Designing a minibinder against a cotton SEC7 domain

The chemical problem at this site is to cover a patch of aromatic and aliphatic side chains that is bordered by charged residues and exposed backbone. A binder has to bury the nonpolar surface without stranding polar groups that would otherwise bond to water. The target is a SEC7 domain-containing protein from Gossypium, and the binder is a helical protein of 87 residues.

Target sequence: MELSLIKGGSLFNRKPSKGIEFLINTKKVGNSLEEVAAFLKNNTAGLSETVIGDYLGEREEFALRVMHTYVDSFNFKSMDFGEAIRFFLRGFRLPGEHRK

Starting binder: ERRVSYEIAKEQIEKILEKYIEAARKNEDKETMKEIRRKLWDIIRNARDNDELVKEFLYLIFELMRSRDEDERKIVTRIIDILEEVI

The two are predicted to dock like this:
Amino acid sequence: MELSLIKGGSLFNRKPSKGIEFLINTKKVGNSLEEVAAFLKNNTAGLSETVIGDYLGEREEFALRVMHTYVDSFNFKSMDFGEAIRFFLRGFRLPGEHRK
Amino acid sequence: ERRVSYEIAKEQIEKILEKYIEAARKNEDKETMKEIRRKLWDIIRNARDNDELVKEFLYLIFELMRSRDEDERKIVTRIIDILEEVI
């Protein structure tokens, strides 16, 4: 794991929008919505599951567009509602979730 | 197969809506409850398949998380609690 990626992940966990900006500026993450959403979805940089959820719920326009792209990247056609929700939540946590 | 999965998902969301209305009567003003109920019902009515139904529900969850209204943000917690009961 590269030092810039480790630093970017750590910054993301404190200030998610700043972490994303840093990773894009250092070219560790591409600047498209799809590349940012994939980065969050694959979580190769030690991102906090709670902070991922916080970022996807931020008011900032880029984060809002990333949220839609993130959700759209899933295919739920073969899952019932419970399966879909469990699968979607495997990578992060929402407020009020009691699993931890 | 798809039709069966969609009907099951629709039924599960309707159950969440019913439990949400009951719980919200204890803790929410009527206007907040009406707005969230309307949004959930619109999702149920308008979704064309299970994939769209789930995605529209998730969009609503994130919309509530972004709300400047603290009462709306608290609803996310209650919806998640109901989800854990239903699924």

All the structures and binding outcomes here come from computation, and none has been measured. The binder's third helix lies across the patch, with its first and fourth helices also touching the target. Each trial edits the baseline, meaning the best design so far, and is compared with it. Residues belong to the binder unless marked as the target's.

Trial 1. With Lys55Glu + Phe62Leu, the modelled interaction gets much weaker. No reliable complex emerges, so only the old contacts can guide us. Both positions are on the third helix: Lys55 hydrogen-bonds to the backbone of target Asp72 and Phe74, and Phe62 lies among target Leu56, Met67, Val71, Phe88, Phe92 and Leu94. Glutamate probably repels that aspartate, while leucine offers less nonpolar surface.

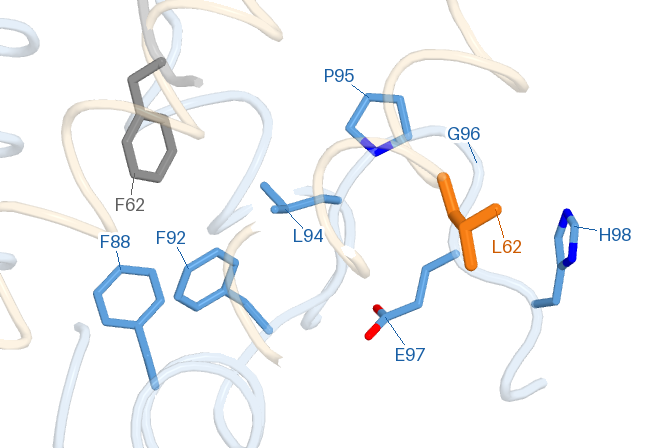
Phe62Leu, laid onto the baseline's pose near target Phe88, Phe92 and Leu94, with the old side chain gray, the new one orange and target residues blue. The close-ups each come from a single predicted structure, whose polar contacts are dashed; the text counts only contacts that most of the models share.

Trial 2. Val54Leu + Leu83Ile also makes the modelled interaction much weaker. On the third helix, Leu54 keeps target Phe76 and Phe81 but loses target Ala84; on the fourth, Ile83 still touches target Phe81. Ala9 and Gln12 in the first helix lose their contacts with that ring. Reshaping its neighbours may disturb a close fit, though either edit could be responsible.

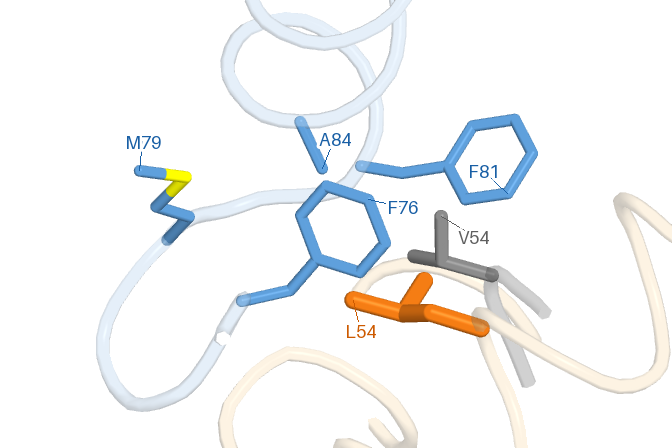
Val54Leu beside target Phe76, Phe81 and Ala84.

Trial 3. Ser5Met + Asp81Gly leaves the modelled interaction essentially unchanged. In the first helix, methionine rests against target Asp80, which serine only brushed. In the fourth, glycine gives up a marginal contact with target Gly96. Both changes are peripheral, and the baseline stays.

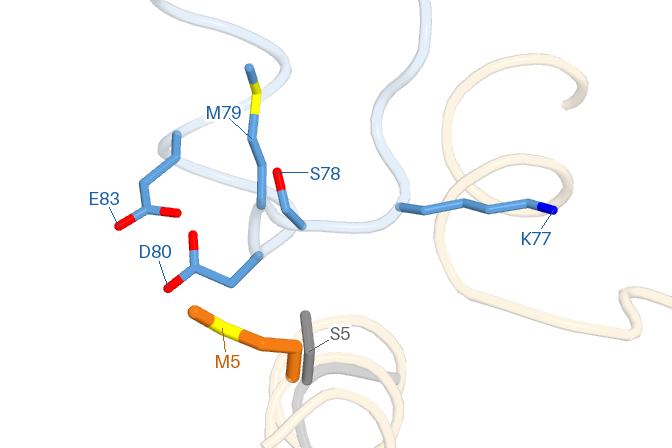
Ser5Met near target Met79 and Asp80.

Trial 4. After Phe62Val + Glu84Asn, the modelled interaction is far weaker. Of the nonpolar cluster that surrounded the ring, valine reaches only target Met67. Asn84, on the fourth helix, also loses the glutamate's hydrogen bond to target His98. The underfilled pocket seems the likelier cause, but the edits are not separated.

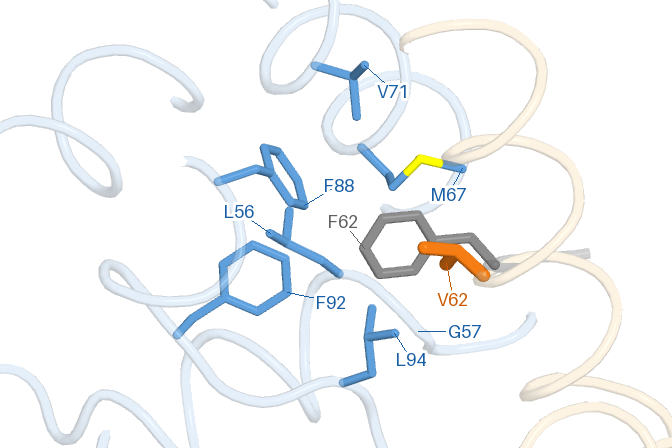
Phe62Val among target Leu56, Met67, Val71 and Phe88.

Trial 5. Tyr59Phe + Glu84His produces no real change in the modelled interaction. Phe59, on the third helix, preserves the packing against target Met67, His68 and Val71, but has no hydroxyl to bond with target Asp72. His84 touches target Glu97 in place of His98. Neither lost hydrogen bond appears essential, and the baseline stays.

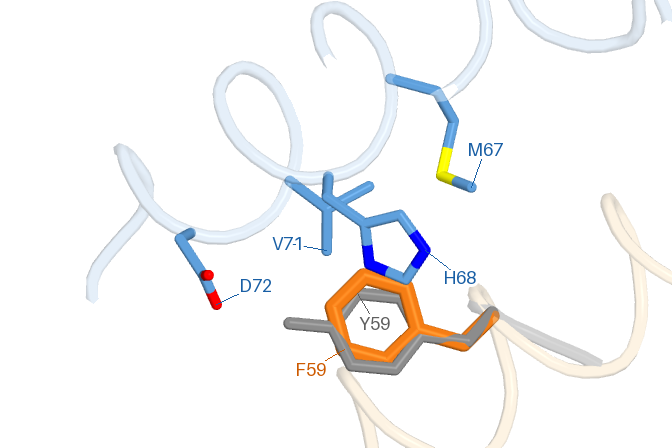
Tyr59Phe beside target Met67, His68, Val71 and Asp72.

Trial 6. With Arg68Thr + Glu84Lys, the modelled interaction holds steady. Threonine, in the loop after the third helix, still contacts target Arg59 without bringing a like charge close to it. Lys84 only grazes target Glu97 and His98. Position 84 seems to tolerate even charge reversal, but the pair offers no gain to keep.

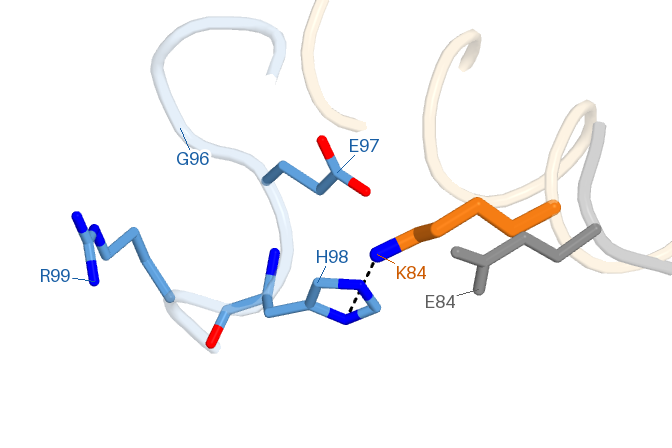
Glu84Lys near target Glu97 and His98.

Trial 7. Arg66Asn + Arg73Lys weakens the modelled interaction. At the end of the third helix, Arg66 lay along target Gly57, Glu58, Arg59 and Leu64. Asparagine loses target Leu64 and trades a backbone hydrogen bond with target Arg59 for one with target Gly57. Lys73, on the fourth helix, stays clear of the target. Ala9 and Gln12 lose their hold on target Phe81, so the cost may be spread across the interface.

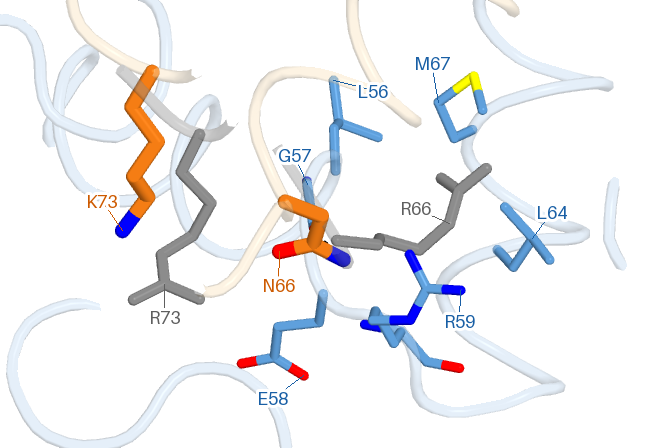
Arg66Asn beside target Gly57, Glu58, Arg59 and Leu64.

Trial 8. The pair Phe62Leu + Met65Asn gives a weaker modelled interaction. Leucine retains target Met67, Phe88 and Phe92, but not Leu56, Val71 or Leu94. A turn further along, Asn65 keeps target Leu94 while losing the methionine's contacts with target Gly57 and Pro95. Both edits remove nonpolar surface, which plausibly explains the decline.

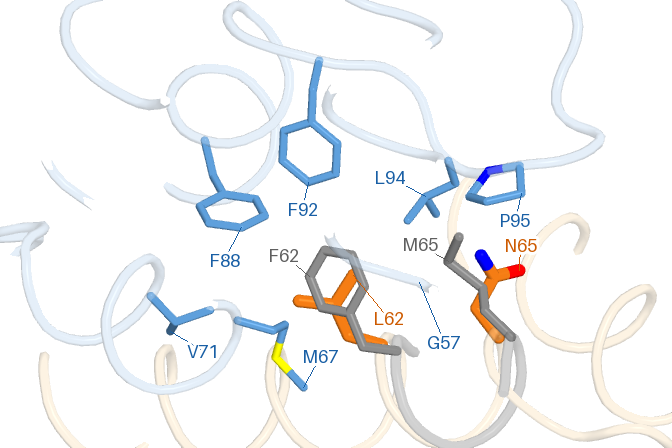
Phe62Leu + Met65Asn near target Met67, Phe88, Leu94 and Pro95.

Trial 9. With Asp51Tyr + Arg66Gln, the modelled interaction weakens sharply. Asp51, early in the third helix, hydrogen-bonded to the backbone of target Phe76 and lay against target Lys77; tyrosine keeps only packing on that phenylalanine. Gln66 adds a backbone bond to target Gly57 but loses target Glu58 and Leu64. A new salt bridge from Lys55 to target Asp72 does not compensate.

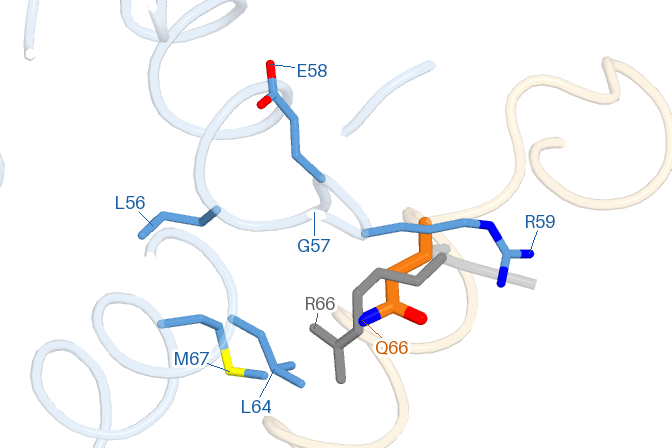
Arg66Gln beside target Gly57, Glu58 and Arg59.

Trial 10. Ala9Glu + Lys55Met makes the modelled interaction weaker. Glu9 leaves target Phe81 and puts a negative charge next to target Asp80. Met55 packs on target Val71, Asp72 and Phe76 as lysine did, but cannot donate its hydrogen bonds to the target backbone. Repulsion and lost bonding may both contribute.

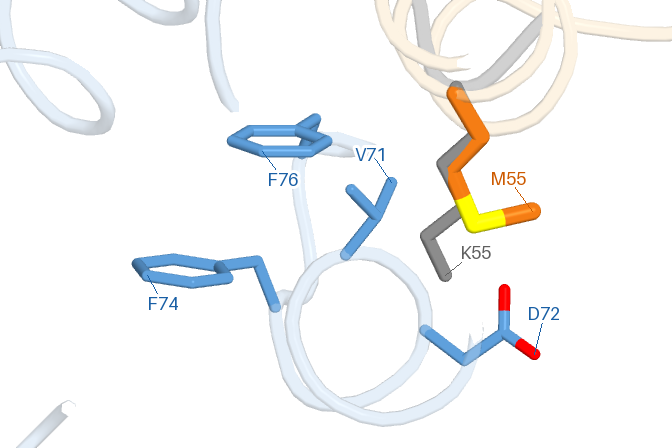
Lys55Met beside target Val71, Asp72, Phe74 and Phe76.

Trial 11. With Glu1Asn + Arg66Gly, the modelled interaction gets stronger. Position 1 has no stable target contact before or after. Gly66 gives up the arginine's packing and forms a backbone-to-backbone hydrogen bond with target Gly57, while Glu63 gains a backbone bond to target Arg59 and Met65 reaches target Gly53. Removing the side chain probably lets the helix end settle closer, which asparagine and glutamine may not allow. Both edits enter the baseline.

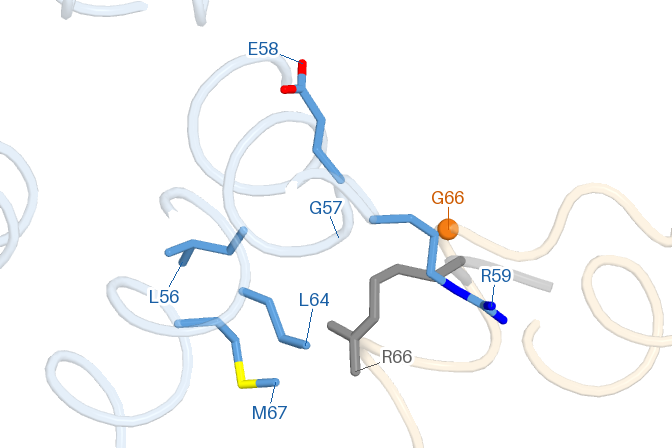
Arg66Gly beside target Gly57, Glu58 and Arg59.

Trial 12. Arg2Asn + Leu58Met leaves the modelled interaction about where it was. Asn2 removes a positive charge near target Lys77, along with most of that contact. Met58, midway along the third helix, keeps target Ile85 and Phe88 but loses target Val71 and Phe76. Relieved repulsion might offset poorer packing, and neither edit is kept.

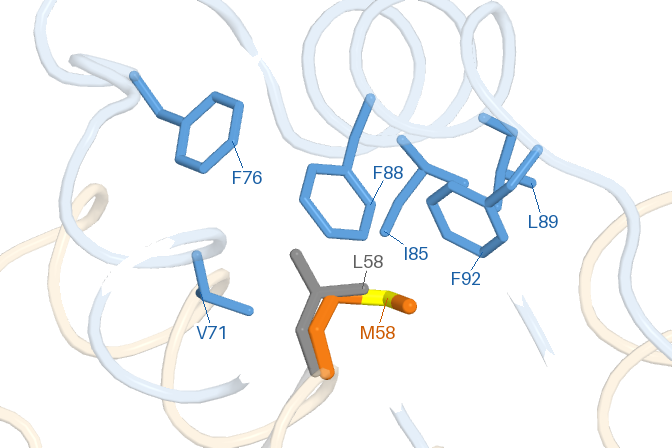
Leu58Met among target Val71, Phe76, Ile85 and Phe88.

Trial 13. Ala9Gly + Leu58Ile strengthens the modelled interaction. Isoleucine touches the same target residues as leucine: Val71, Phe76, Ile85 and Phe88. Glycine loses the alanine's packing on target Asp80 and only skims target Phe81. Ser5 now hydrogen-bonds to target Asp80 and Ile87 packs against target Arg86, although other first-helix contacts disappear. A subtle reseating is possible, but the contacts do not clearly explain the gain. Both edits join the baseline.

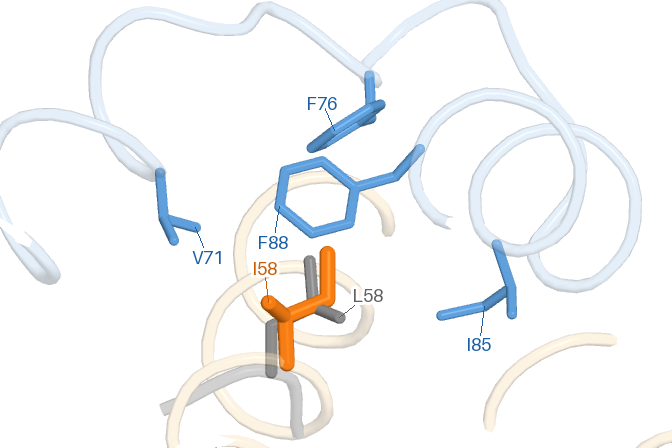
Leu58Ile among target Val71, Phe76, Ile85 and Phe88.

Trial 14. With Gly66Arg + Ile87Val, the modelled interaction gets weaker. Arginine recovers its old packing, which the glycine in this baseline scarcely offers, yet Phe62 loses target Gly57 and Val71. This fits the idea that bulk at 66 props the helix away. However, the shorter C-terminal Val87 also loses target Phe81 and Arg86, keeping only Gly82, so the cause is uncertain.

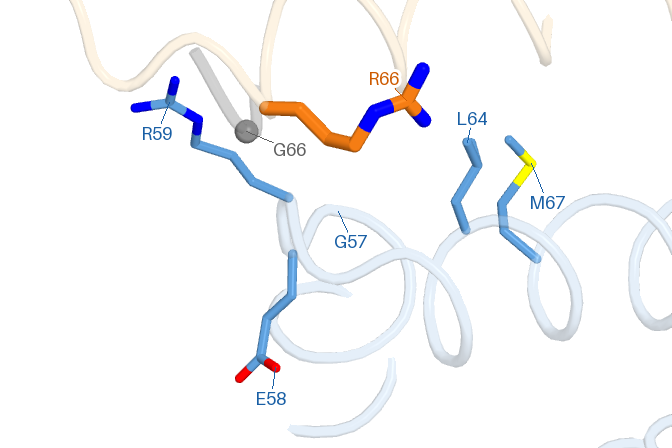
Gly66Arg beside target Gly57, Glu58, Arg59 and Leu64.

Trial 15. Asp51Ile + Glu84Phe weakens the modelled interaction severely. Like tyrosine earlier, isoleucine touches target Phe76 but loses the bond to its backbone and the contact with target Lys77. Phe84 merely brushes target Leu89, from a position that had no stable contact in this baseline. The recurring pattern suggests that Asp51 is a polar anchor, though it is never changed alone.

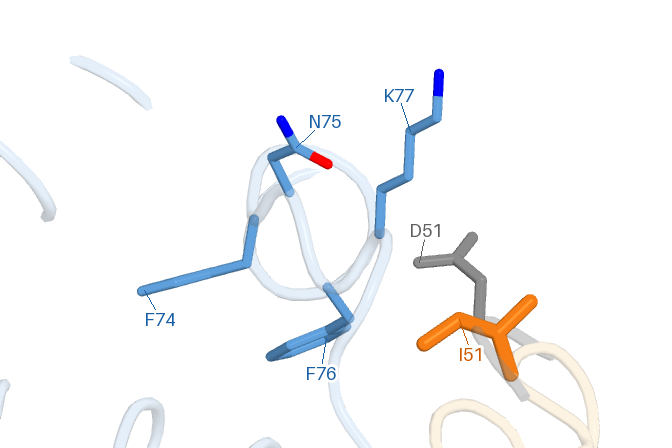
Asp51Ile beside target Phe76 and Lys77.

Trial 16. For Tyr59Lys + Met65Lys, the modelled interaction is little changed. Lys59 lays its aliphatic stem against target Met67, His68 and Val71 and forms a salt bridge with target Asp72. Lys65 keeps target Leu94, loses Pro95 and pairs with target Asp54. These salt bridges may only repay the cost of desolvation and reduced packing. The baseline stays.

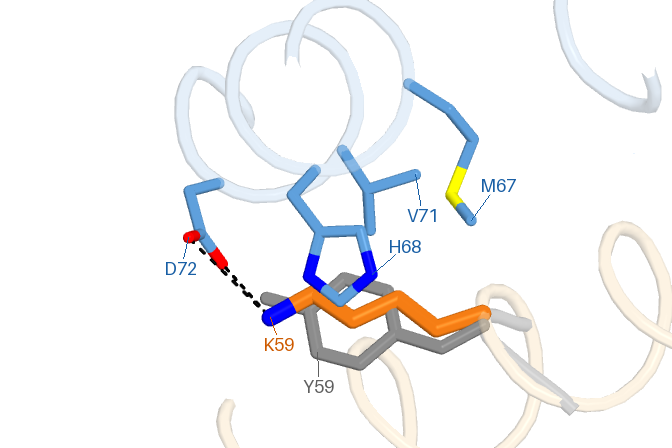
Tyr59Lys beside target Met67, His68, Val71 and Asp72.

Trial 17. Phe62Lys + Glu84Gln makes the modelled interaction far weaker. No dependable binding arrangement is found. Glu84 had no lasting contact to lose, whereas Phe62 sat among target Gly53, Leu56, Gly57, Met67, Val71 and Phe88. Replacing the ring with a charge in that nonpolar pocket is the probable cause.

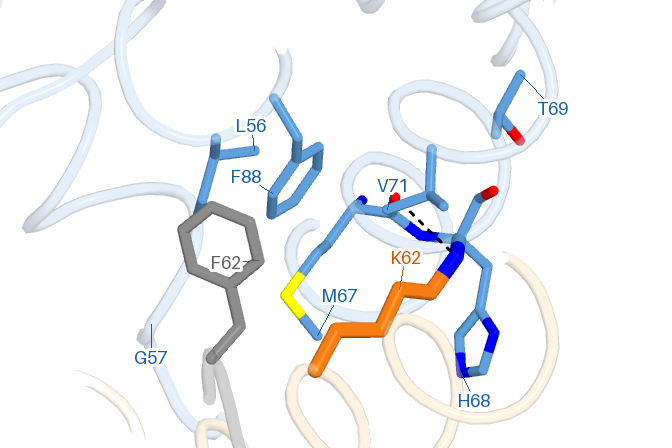
Phe62Lys with target Leu56, Met67, Val71 and Phe88.

Trial 18. With Ile58Arg + Leu83Ile, the modelled interaction again becomes much weaker. The complex is too uncertain for new contacts to be read. Ile58 was surrounded by target Val71, Phe76, Ile85 and Phe88, none of which can neutralize arginine. Still, Leu83 packed on target Ile85, and its replacement by isoleucine also accompanied the large loss in trial 2, so it may share the blame.

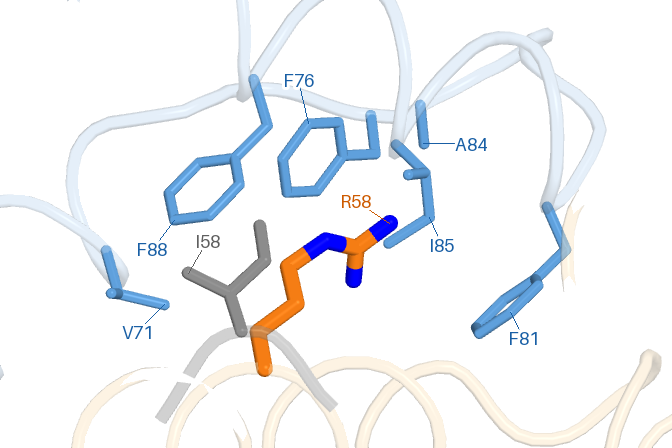
Ile58Arg with target Val71, Phe76, Ile85 and Phe88.

The best design overall comes from trial 13. It carries Glu1Asn + Ala9Gly + Leu58Ile + Arg66Gly, has a confidently modelled interface, and is predicted to interact more strongly than the starting binder.

Final binder: NRRVSYEIGKEQIEKILEKYIEAARKNEDKETMKEIRRKLWDIIRNARDNDELVKEFIYLIFELMGSRDEDERKIVTRIIDILEEVI

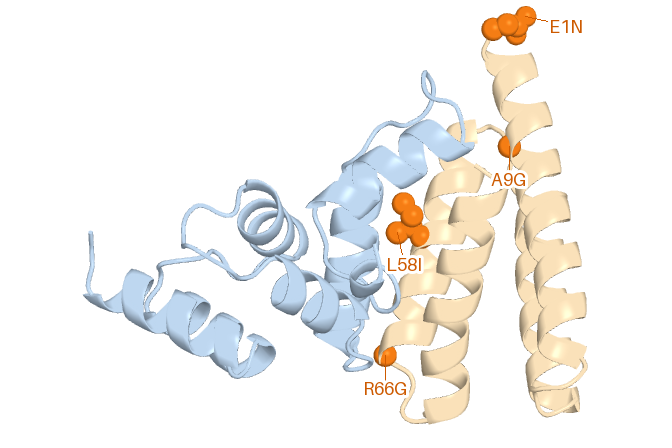
The whole final complex, with the target pale blue, the binder pale orange and side chains that differ from the start as orange spheres.

The predictions favor a nonpolar core along the third helix: phenylalanine at 62 against target Leu56, Met67, Val71 and Phe88, and an uncharged hydrophobic residue at 58, with isoleucine in the best design. Val54 and Phe57 cover target Phe81 and its neighbours, supported by Gln12, Ile13, Leu83 and Ile87. At the polar edge, they favor keeping Asp51 and Lys55 bonded to the target backbone, alongside Asn50, and having glycine at 66. Position 59 accepts tyrosine, phenylalanine or lysine, 65 accepts methionine or lysine, and 84 appears permissive.

Since every edit came with a partner, these preferences are inferences. On that footing, the predictions argue against shrinking 62, putting charge at 58 or 62, reshaping 54 and 83, removing the hydrogen-bonding groups at 51 and 55, or placing acidic side chains beside target Asp72 and Asp80.